A nanobody against sepiapterin reductase

The nanobody covers a largely hydrophobic surface of sepiapterin reductase from Apocrita, made up of one face of a helix, the neighbouring strands and the loops at both ends of the chain. The target sequence may represent just one domain of the protein.

Target sequence: MSIEALSGKVFLLVTGASRGIGRQIAITFGSMLEEGSRVLLLARNKDALQEVAKNIPSKVKVCTISADLNKLTNKTKFEEFLSESLKETTPNAFNRMVLIHNVGSIGNVSQVNDIWDINIWREFYDLNFFIPTVLNTVVMNTFNSKIIKKMVINITSLFGIQAVIGCGQYCSVKAAREMYFKINLKYCSQTVYRNSI

Starting nanobody (VHH) sequence: QVQLQESGGGLVQAGGSLRLSCAASGTDGLIIASGWYRQAPGKERELVAGIILFVFTAYADSVKGRFTISRDNAKNTVYLQMNSLKPEDTAVYYCAVNLAGSIRSLFEFNYWGQGTQVTVSS

Predicted complex (target, then binder):
């Protein structure tokens, strides 16, 4: 049994790949990829990323990059990550590109009405909106050929909307991310919600 | 404890259609993968269709083009639309799922429904 969206030579990028759902996606999808496919895993914890990479069959080349995405302020670092993962090949060698956006947090779960420190708001928007959209843009520009089928999955949580009075930070950034991906539907994109905490 | 309830089975004439539903309850985890299996009398259980992250679908060759798996994010329900049914599709159909946090592969499901009978008469 194979998944058509993962057939052929695939470039798979997973952010937040070291634990939780990102780790499971990386291992599960990485185990289904054909020889000649490549995987780029981004997360903060280097040792955990290397553990994830060991669970992907060796016929697939896996590049792990340990970085705090919250501290990246320009596209140059993302371009360097892609260049390292594409070493000795080119974007056009791939039939498909699959990008899994799994970096984000609900932030400090406080009553939103009491959060007036602009630095807390900036950090929250950096992690949950600005960084994902810059990464998305760099990836789309790198894999810009029409012969490459592209899929973008935006993973998010329903926790703050359904359970918490203080969900204003999360609700505002969620609306922004959803509109961003909706407008950029030149390629297949999907948002996946957790059904419970 | 995840509880899976299948519905929508029954008796149908060859060429007909049925829609199976599998509702999940009793869990605090994210269902990352769902699948439909079937077991005909005297045969081994086989995977018919699977879906990961609500969007990545896979089908057995014997049902490709006739069956469609889908998922309703709001209802926590997975469906199997079965069109152009053949007598060979007669089996008990089982829903199966994996939760987020599992290390198991797509094809090794942790939670199973009790099954619903589909009978296709000629």
């Amino acid at each position: 049994m194979s998944i058509e969206a993962l057939s052929g030579k695939v470039f798979l990028l997973v952010t937040g790949a070291s634990r939780g759902i990102g780790r499971q996606i990386a291992i599960t999808f990485g185990s289904m990829l054909e020889e000649g496919s490549r995987v780029l895993l981004l997360a903060r914890n280097k040792d955990a990323l290397q553990e994830v990479a060991k669970n992907i069959p060796s016929k697939v080349k896996v590049c792990t990059i340990s970085a705090d995405l919250n501290k990246l302020t320009n596209k140059t670092k993302f371009e360097e990550f892609l260049s390292e993962s594409l070493k000795e090949t080119t974007p056009n060698a791939f039939n498909r590109m699959v990008l899994i956006h799994n970096v984000g947090s609900i932030g400090n779960v406080s009553q939103v009405n009491d959060i007036w420190d602009i630095n807390i708001w900036r950090e929250f928007y950096d992690l949950n909106f600005f960084i994902p959209t810059v990464l998305n843009t760099v990836v789309m520009n790198t894999f810009n050929s029409k012969i490459i089928k592209k899929m973008v999955i935006n993973i998010t949580s329903l926790f703050g909307i359904q359970a918490v009075i203080g969900c204003g930070q999360y609700c505002s950034v969620k609306a922004a991310r959803e509109m961003y991906f909706k407008i950029n539907l030149k390629y297949c994109s999907q948002t996946v919600y957790r059904n419970s905490i | 404890q995840v509880q899976l309830q299948e519905s929508g089975g029954g008796l149908v004439q060859a060429g007909g259609s049925l829609r199976l539903s599998c509702a999940a309850s009793g869990t605090d985890g994210l269902i990352i993968a769902s699948g439909w299996y079937r077991q005909a009398p005297g045969k081994e259980r086989e995977l018919v269709a699977g879906i990961i992250l609500f969007v990545f679908t896979a089908y057995a060759d014997s049902v490709k083009g006739r069956f469609t798996i889908s998922r309703d994010n709001a209802k926590n329900t997975v469906y199997l639309q079965m069109n152009s049914l053949k007598p060979e599709d007669t089996a008990v159909y089982y829903c199966a799922v994996n939760l987020a946090g599992s290390i198991r592969s797509l094809f090794e499901f942790n939670y199973w429904g009790q099954g619903t009978q589909v009978t296709v008469s000629s």

The structures here are computed, and every statement about binding rests on a prediction of the interface, not on a measurement. Residues are numbered sequentially along each chain, with no antibody numbering scheme. Edits are always in the binder. Each mutant is made from, and compared with, the parent sequence, meaning the best design up to that point.

1. What does A100E, in CDR3, do to the starting design? Result: Predicted binding is improved. The binder's A100 only grazes target Q24, whereas E100 forms a salt bridge with target R194. Glutamate has both the reach and the negative charge that alanine lacks, and pairing with the arginine is the likely source of the gain. A100E enters the parent sequence.

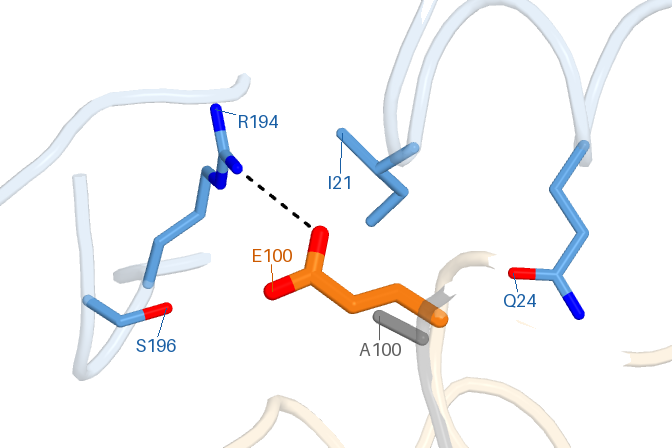
A100E is shown with target I21, Q24, R194 and S196, with the old side chain in gray, the new one in orange and target residues in blue. Dashes in these pictures mark polar contacts in a single prediction; the text counts only contacts that most of the models share.

2. How does L53V+F54Y, a pair of edits in CDR2, compare with the parent sequence? Result: The mutant ranks about level with it. Binder residue 53 rests against target I25 as either leucine or valine, and residue 54 lies against target V192 as either phenylalanine or tyrosine. Both edits are conservative and preserve the existing hydrophobic contacts, which may be why so little changes. Neither is kept.

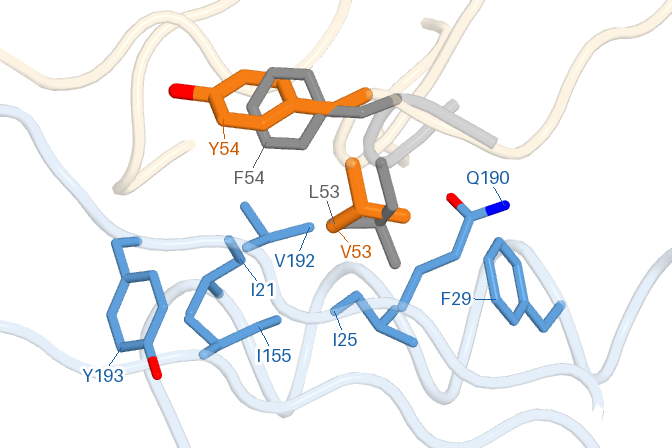
L53V+F54Y is shown among target I21, I25, F29, I155, Q190, V192 and Y193.

3. What follows from T57V, also in CDR2? Result: Predicted binding is unchanged. Threonine and valine are similar in shape, and each only skims target S2, I3 and E4. Exchanging a hydroxyl for a methyl group seems to matter little at such a loose contact. The parent sequence retains T57.

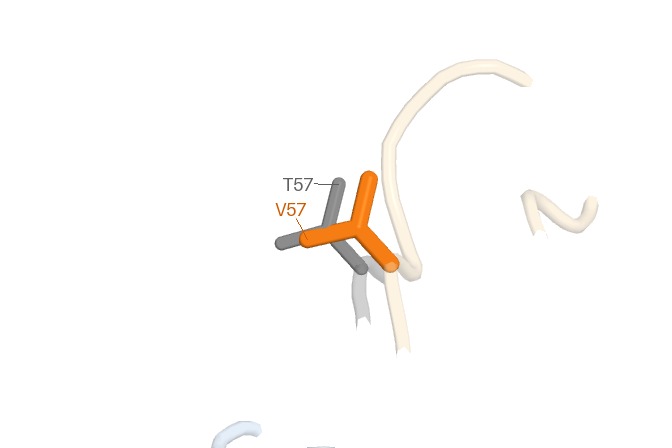
T57V is shown with no target residue near enough to be drawn.

4. How does the CDR3 mutant S102D+F107P fare? Result: Predicted binding is greatly reduced, and the mutant cannot be placed on the target with confidence. In the parent sequence, binder S102 only brushes target Q24 and F107 has no consistent partner, so lost contacts do not readily explain the drop. Proline restricts the backbone and aspartate adds a charge, either of which could disturb the loop, but their effects cannot be separated. Both edits are discarded.

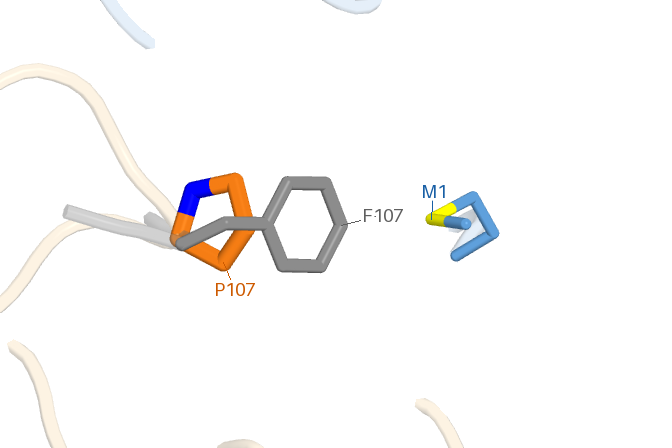
F107P is shown near target M1, with the mutant laid onto the earlier design's pose.

5. What is the effect of D28N+L30A in CDR1? Result: The ranking is essentially unchanged. The binder's D28 has a faint contact with target N195, which N28 does not maintain. Binder L30 lies against target R194, while the shorter A30 just reaches target Y193 and N195. Since these contacts can be weakened at no evident cost, this part of CDR1 probably contributes little. The edits are not carried forward.

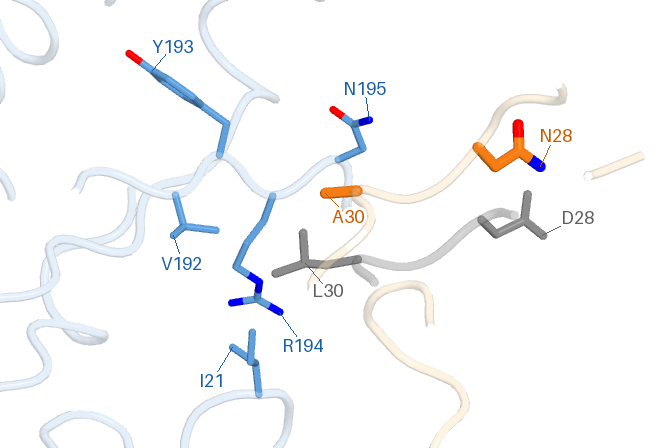
D28N+L30A is shown with target I21, V192, Y193, R194 and N195.

6. Does R104K, in CDR3, alter the prediction? Result: Predicted binding stays about the same. The binder's R104 makes only glancing contact with target T28, and K104 has no persistent contact at all. The edit conserves the positive charge and gives up very little in this pose. R104 stays in the parent sequence.

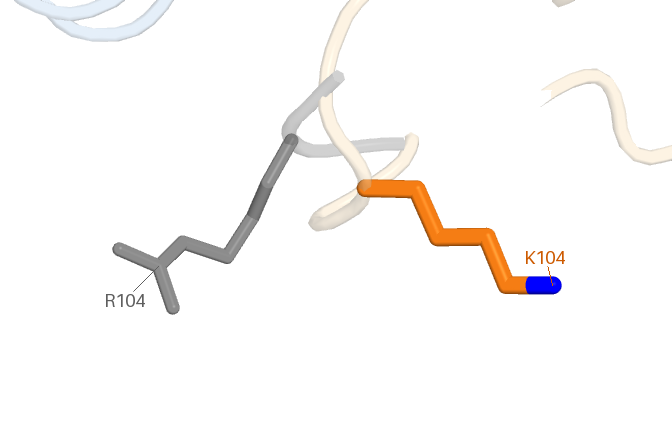
R104K is shown with the old binder laid onto the new pose and no target residue close enough to draw.

7. What happens with F56W in CDR2? Result: The mutant ranks far lower. The binder's F56 nestles among target I3, A5, L6, F29, M151 and I153, a hydrophobic pocket assembled from the N-terminal segment, the helix and the strands. With W56, no reliable binding arrangement emerges. The likely explanation is that a phenyl ring already fills the pocket and the larger indole does not fit. F56 is retained.

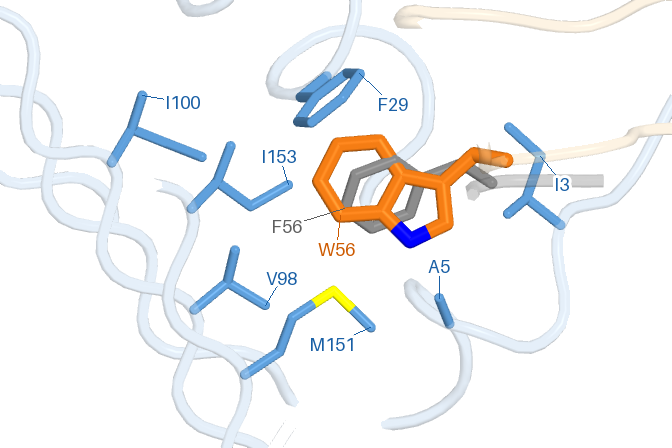
F56W is shown with target I3, A5, F29, V98, I100, M151 and I153.

8. Where does F54G, in the same loop, rank? Result: It ranks higher than the parent sequence. The binder's F54 lies against target V192, and G54 gives up that contact, while binder F107 gains one with target I3. These changes do not clearly account for the improvement. Glycine can adopt backbone angles that are unfavorable for phenylalanine and for the tyrosine of mutant 2, so it may let CDR2 settle more comfortably. F54G is carried forward.

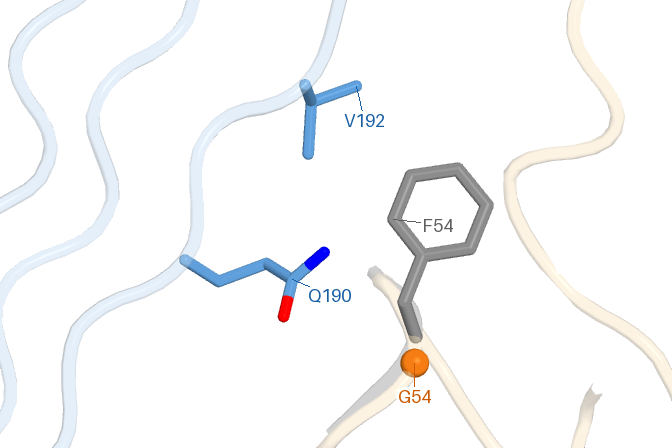
F54G is shown beside target Q190 and V192.

9. What comes of I32D+Y59L, in CDR1 and CDR2 respectively? Result: Predicted binding is improved. Binder D32 keeps the contact that I32 makes with target I21 and adds a salt bridge to target R194. Binder Y59 only skims target M1 and S2, whereas L59 forms a backbone-to-backbone hydrogen bond with S2. CDR3 adjusts too: the backbone hydrogen bond to target Q24 passes from binder S102 to I103, R104 meets target I27, and S105 hydrogen-bonds to target T28. A second acid suits the arginine well, but either edit or both could be responsible. Both join the parent sequence.

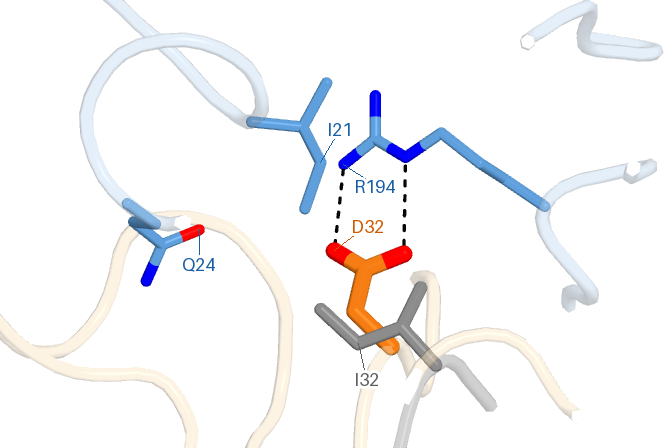
I32D is shown with target I21, Q24 and R194.

10. How does E100Y, in CDR3, affect the design? Result: Predicted binding is reduced. The salt bridge from binder E100 to target R194 disappears, Y100 finds no lasting partner, and binder R104 loses its contact with target I27. Glutamate has now outranked both a small and a large uncharged residue here, which suggests that its charge is what counts, even with binder D32 available to the same arginine. The parent sequence keeps E100.

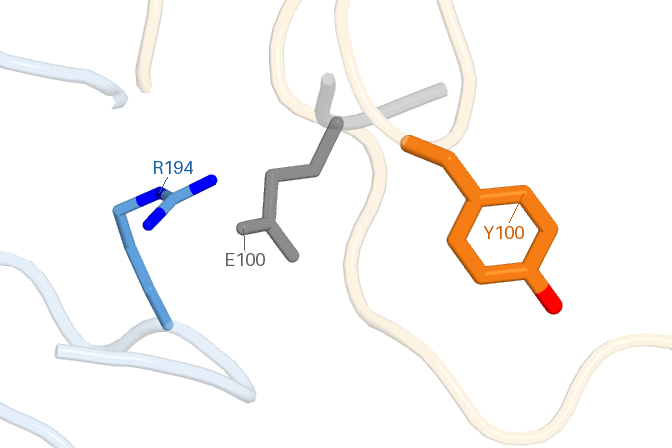
E100Y is shown with target R194.

11. What is the outcome of I52W in CDR2? Result: The mutant falls far below the parent sequence in rank. Binder I52 sits against target F29, while W52 contacts target I3 and leaves F29 to binder L53. Elsewhere, binder D32, R104 and L106 lose their packing with target I21, I27 and Q24, respectively. Losses spread along the helix suggest that tryptophan is too bulky here and pries the binder away from it. The edit is dropped.

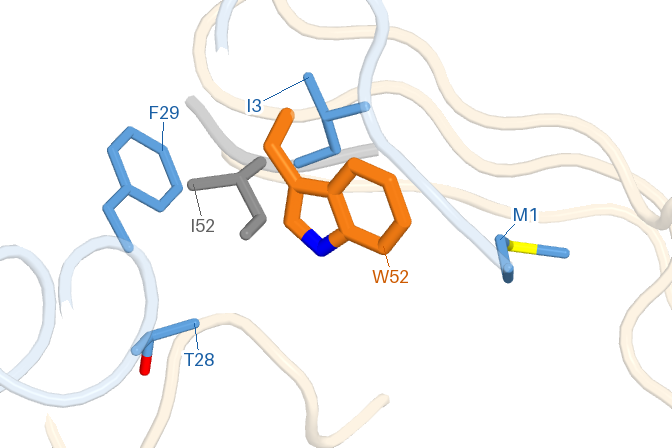
I52W is shown with target M1, I3, T28 and F29.

12. How does T27Y+L106W, in CDR1 and CDR3, compare? Result: It ranks lower. Binder T27 rests on target I197, but Y27 merely grazes target N195. Binder L106 fits against target I21, Q24 and I25 and has a backbone hydrogen bond to T28; W106 retains only I21 and Q24. Binder I103 trades its backbone hydrogen bond to target Q24 for packing, and binder D32 and R104 lose touch with target I21 and I27. Leucine may fit the helix better than a broad, rigid ring does, although T27Y could share the blame. Neither edit is adopted.

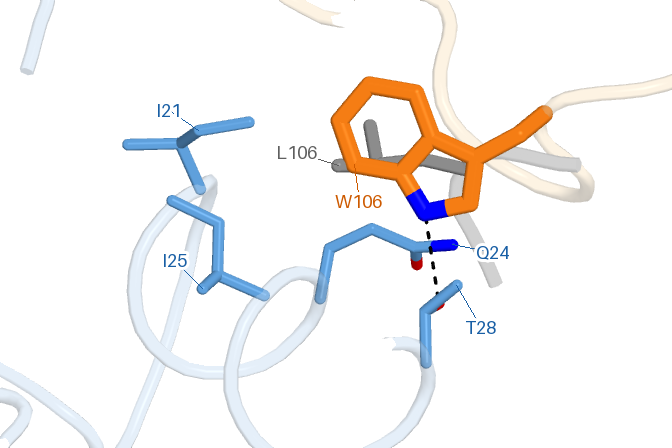
L106W is shown with target I21, Q24, I25 and T28.

13. What does L53W+L106Q, in CDR2 and CDR3, do? Result: Predicted binding is sharply reduced. Binder L53 contacts target I25 and V192, and W53 extends to F29, I153 and I155 as well. Binder Q106, however, loses leucine's hold on the helix and only brushes target M32. The binder shifts, and its F56, T57 and E100 make new contacts with target L6, E4 and N195, while its D32, R104 and S105 lose theirs with target I21, I27 and T28. Extra bulk at 53, a polar group at 106, or both may dislodge it from the helix, and the added contacts do not compensate. The parent sequence keeps both leucines.

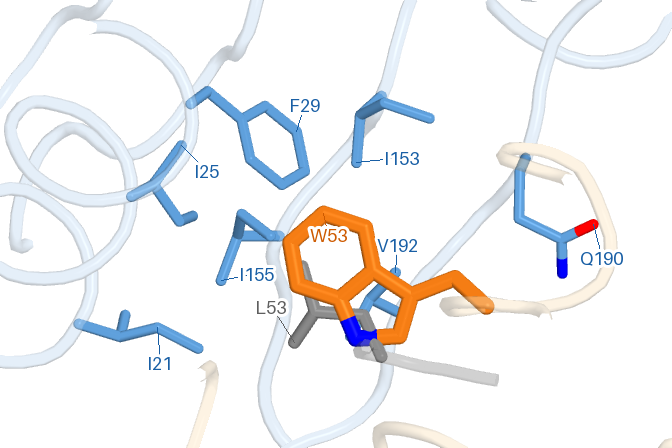
L53W is shown with target I21, I25, F29, I153, I155, Q190 and V192.

14. Where does T57V+I103T, in CDR2 and CDR3, rank? Result: The mutant ranks higher. Binder residue 57 still only skims target S2, I3 and E4. Binder T103 keeps the backbone hydrogen bond that I103 makes to target Q24 and adds a side-chain hydrogen bond to it, and binder R104 gains a contact with target N55. Threonine preserves the branched shape while offering a hydroxyl to the glutamine amide. T57V alone was neutral in mutant 3, so I103T is the likelier cause, though that comparison used an earlier parent sequence. Both edits are carried forward.

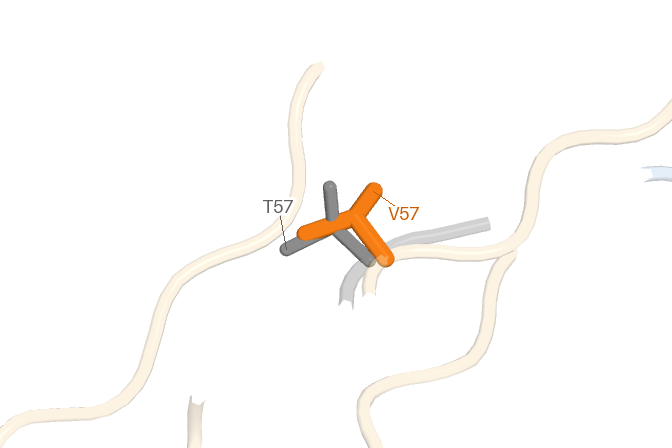
T57V is shown without target residues, as none lies close enough to draw.

15. What is the effect of F107Y in CDR3? Result: Predicted binding is much reduced. In this parent sequence, binder F107 lies against target T28 and M32, and Y107 keeps only M32. The hydrogen bonds from binder L59 and K64 to target S2 vanish, as does the one from the backbone of binder G101 to target Q24. New packing of binder L30 with target Y193 and of binder S105 with target T28 does not offset this. The added hydroxyl may be hard to accommodate in these close, largely nonpolar surroundings, unsettling the contacts around it. F107 remains.

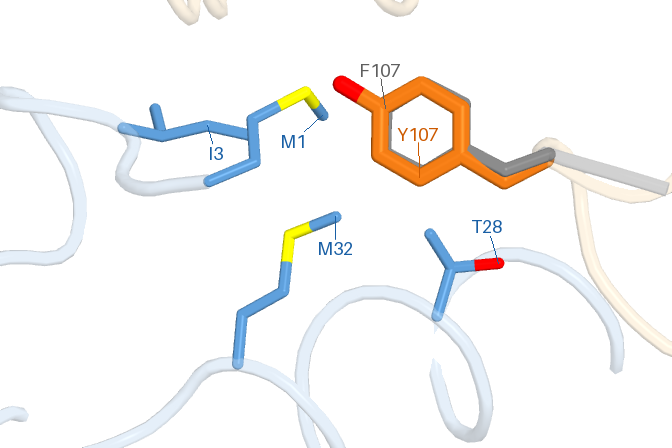
F107Y is shown with target M1, I3, T28 and M32.

16. How does L30Y, in CDR1, fare? Result: Predicted binding is unchanged. Binder L30 contacts target R194 and N195. Y30 lies against target V192 and R194, and both it and binder D28 form backbone hydrogen bonds to target N195. These additions bring no evident gain, in keeping with the tolerance seen when this residue was shortened in mutant 5. The edit is not kept.

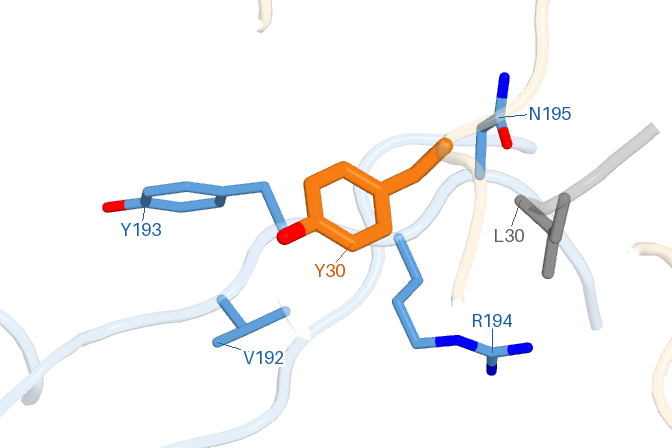
L30Y is shown with target V192, Y193, R194 and N195, with the old binder laid onto the new pose.

17. What follows from L30V+S102K, in CDR1 and CDR3? Result: The mutant and the parent sequence rank about equally. Binder V30 keeps leucine's contact with target R194 but not with N195, and K102 grazes target Q24 just as serine does. Binder V55 gains a contact with target M151, while binder R104 loses its contact with target N55. Both edited positions appear to lie at the margin of the interface, where there is room for variation. Neither edit is taken up.

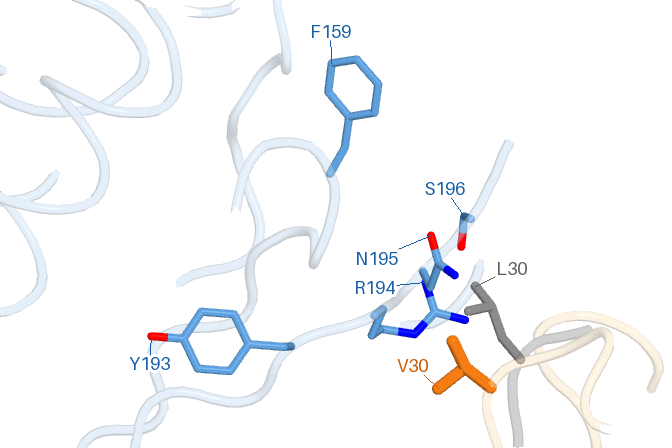
L30V is shown with target F159, Y193, R194, N195 and S196.

The best design overall is mutant 14, which differs from the start by I32D+F54G+T57V+Y59L+A100E+I103T. It ranks far higher than the starting nanobody, and its interface is predicted with confidence.

Final sequence: QVQLQESGGGLVQAGGSLRLSCAASGTDGLIDASGWYRQAPGKERELVAGIILGVFVALADSVKGRFTISRDNAKNTVYLQMNSLKPEDTAVYYCAVNLEGSTRSLFEFNYWGQGTQVTVSS

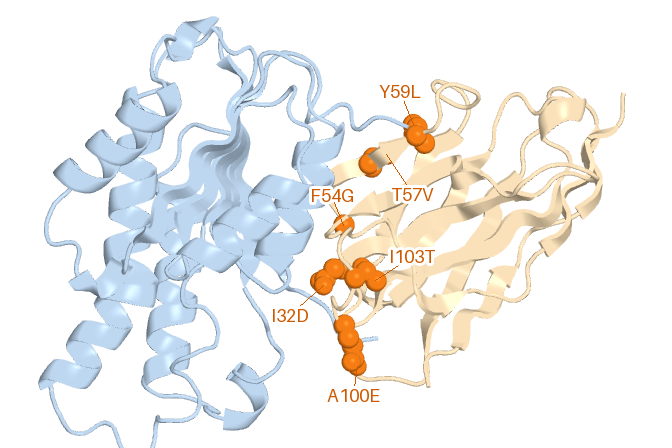
The whole final complex is shown with the target in pale blue, the binder in pale orange and the side chains that differ from the start as orange spheres.

For this target, the predictions favor a closely fitted hydrophobic core. Binder F56 occupies the pocket formed by target I3, A5, F29, V98, M151 and I153, while binder I52 meets target F29 and binder F107 covers target T28 and M32. Medium-sized aliphatic side chains appear to suit binder positions 53 and 106, which lie against target I21 and I25, although these positions were only changed together with others.

Around that core, the predictions favor matched polar partners. Target R194 is best met by acid, most clearly at binder position 100 and probably also at 32. Target Q24 and T28 take hydrogen bonds from the CDR3 backbone and from the small hydroxyl side chains of binder T103 and S105, and binder L59 and K64 hold target S2. Glycine is preferred at binder position 54, whereas positions 30 and 57 tolerate the substitutions tried.

The predictions argue against tryptophan at binder positions 52 and 56, tyrosine at 107 and loss of the charge at 100. Tryptophan at 53 or 106, glutamine at 106, proline at 107, aspartate at 102 and tyrosine at 27 also call for caution, though each appears only in a double mutant. Throughout, fit and complementary charge seem to count for more than added bulk.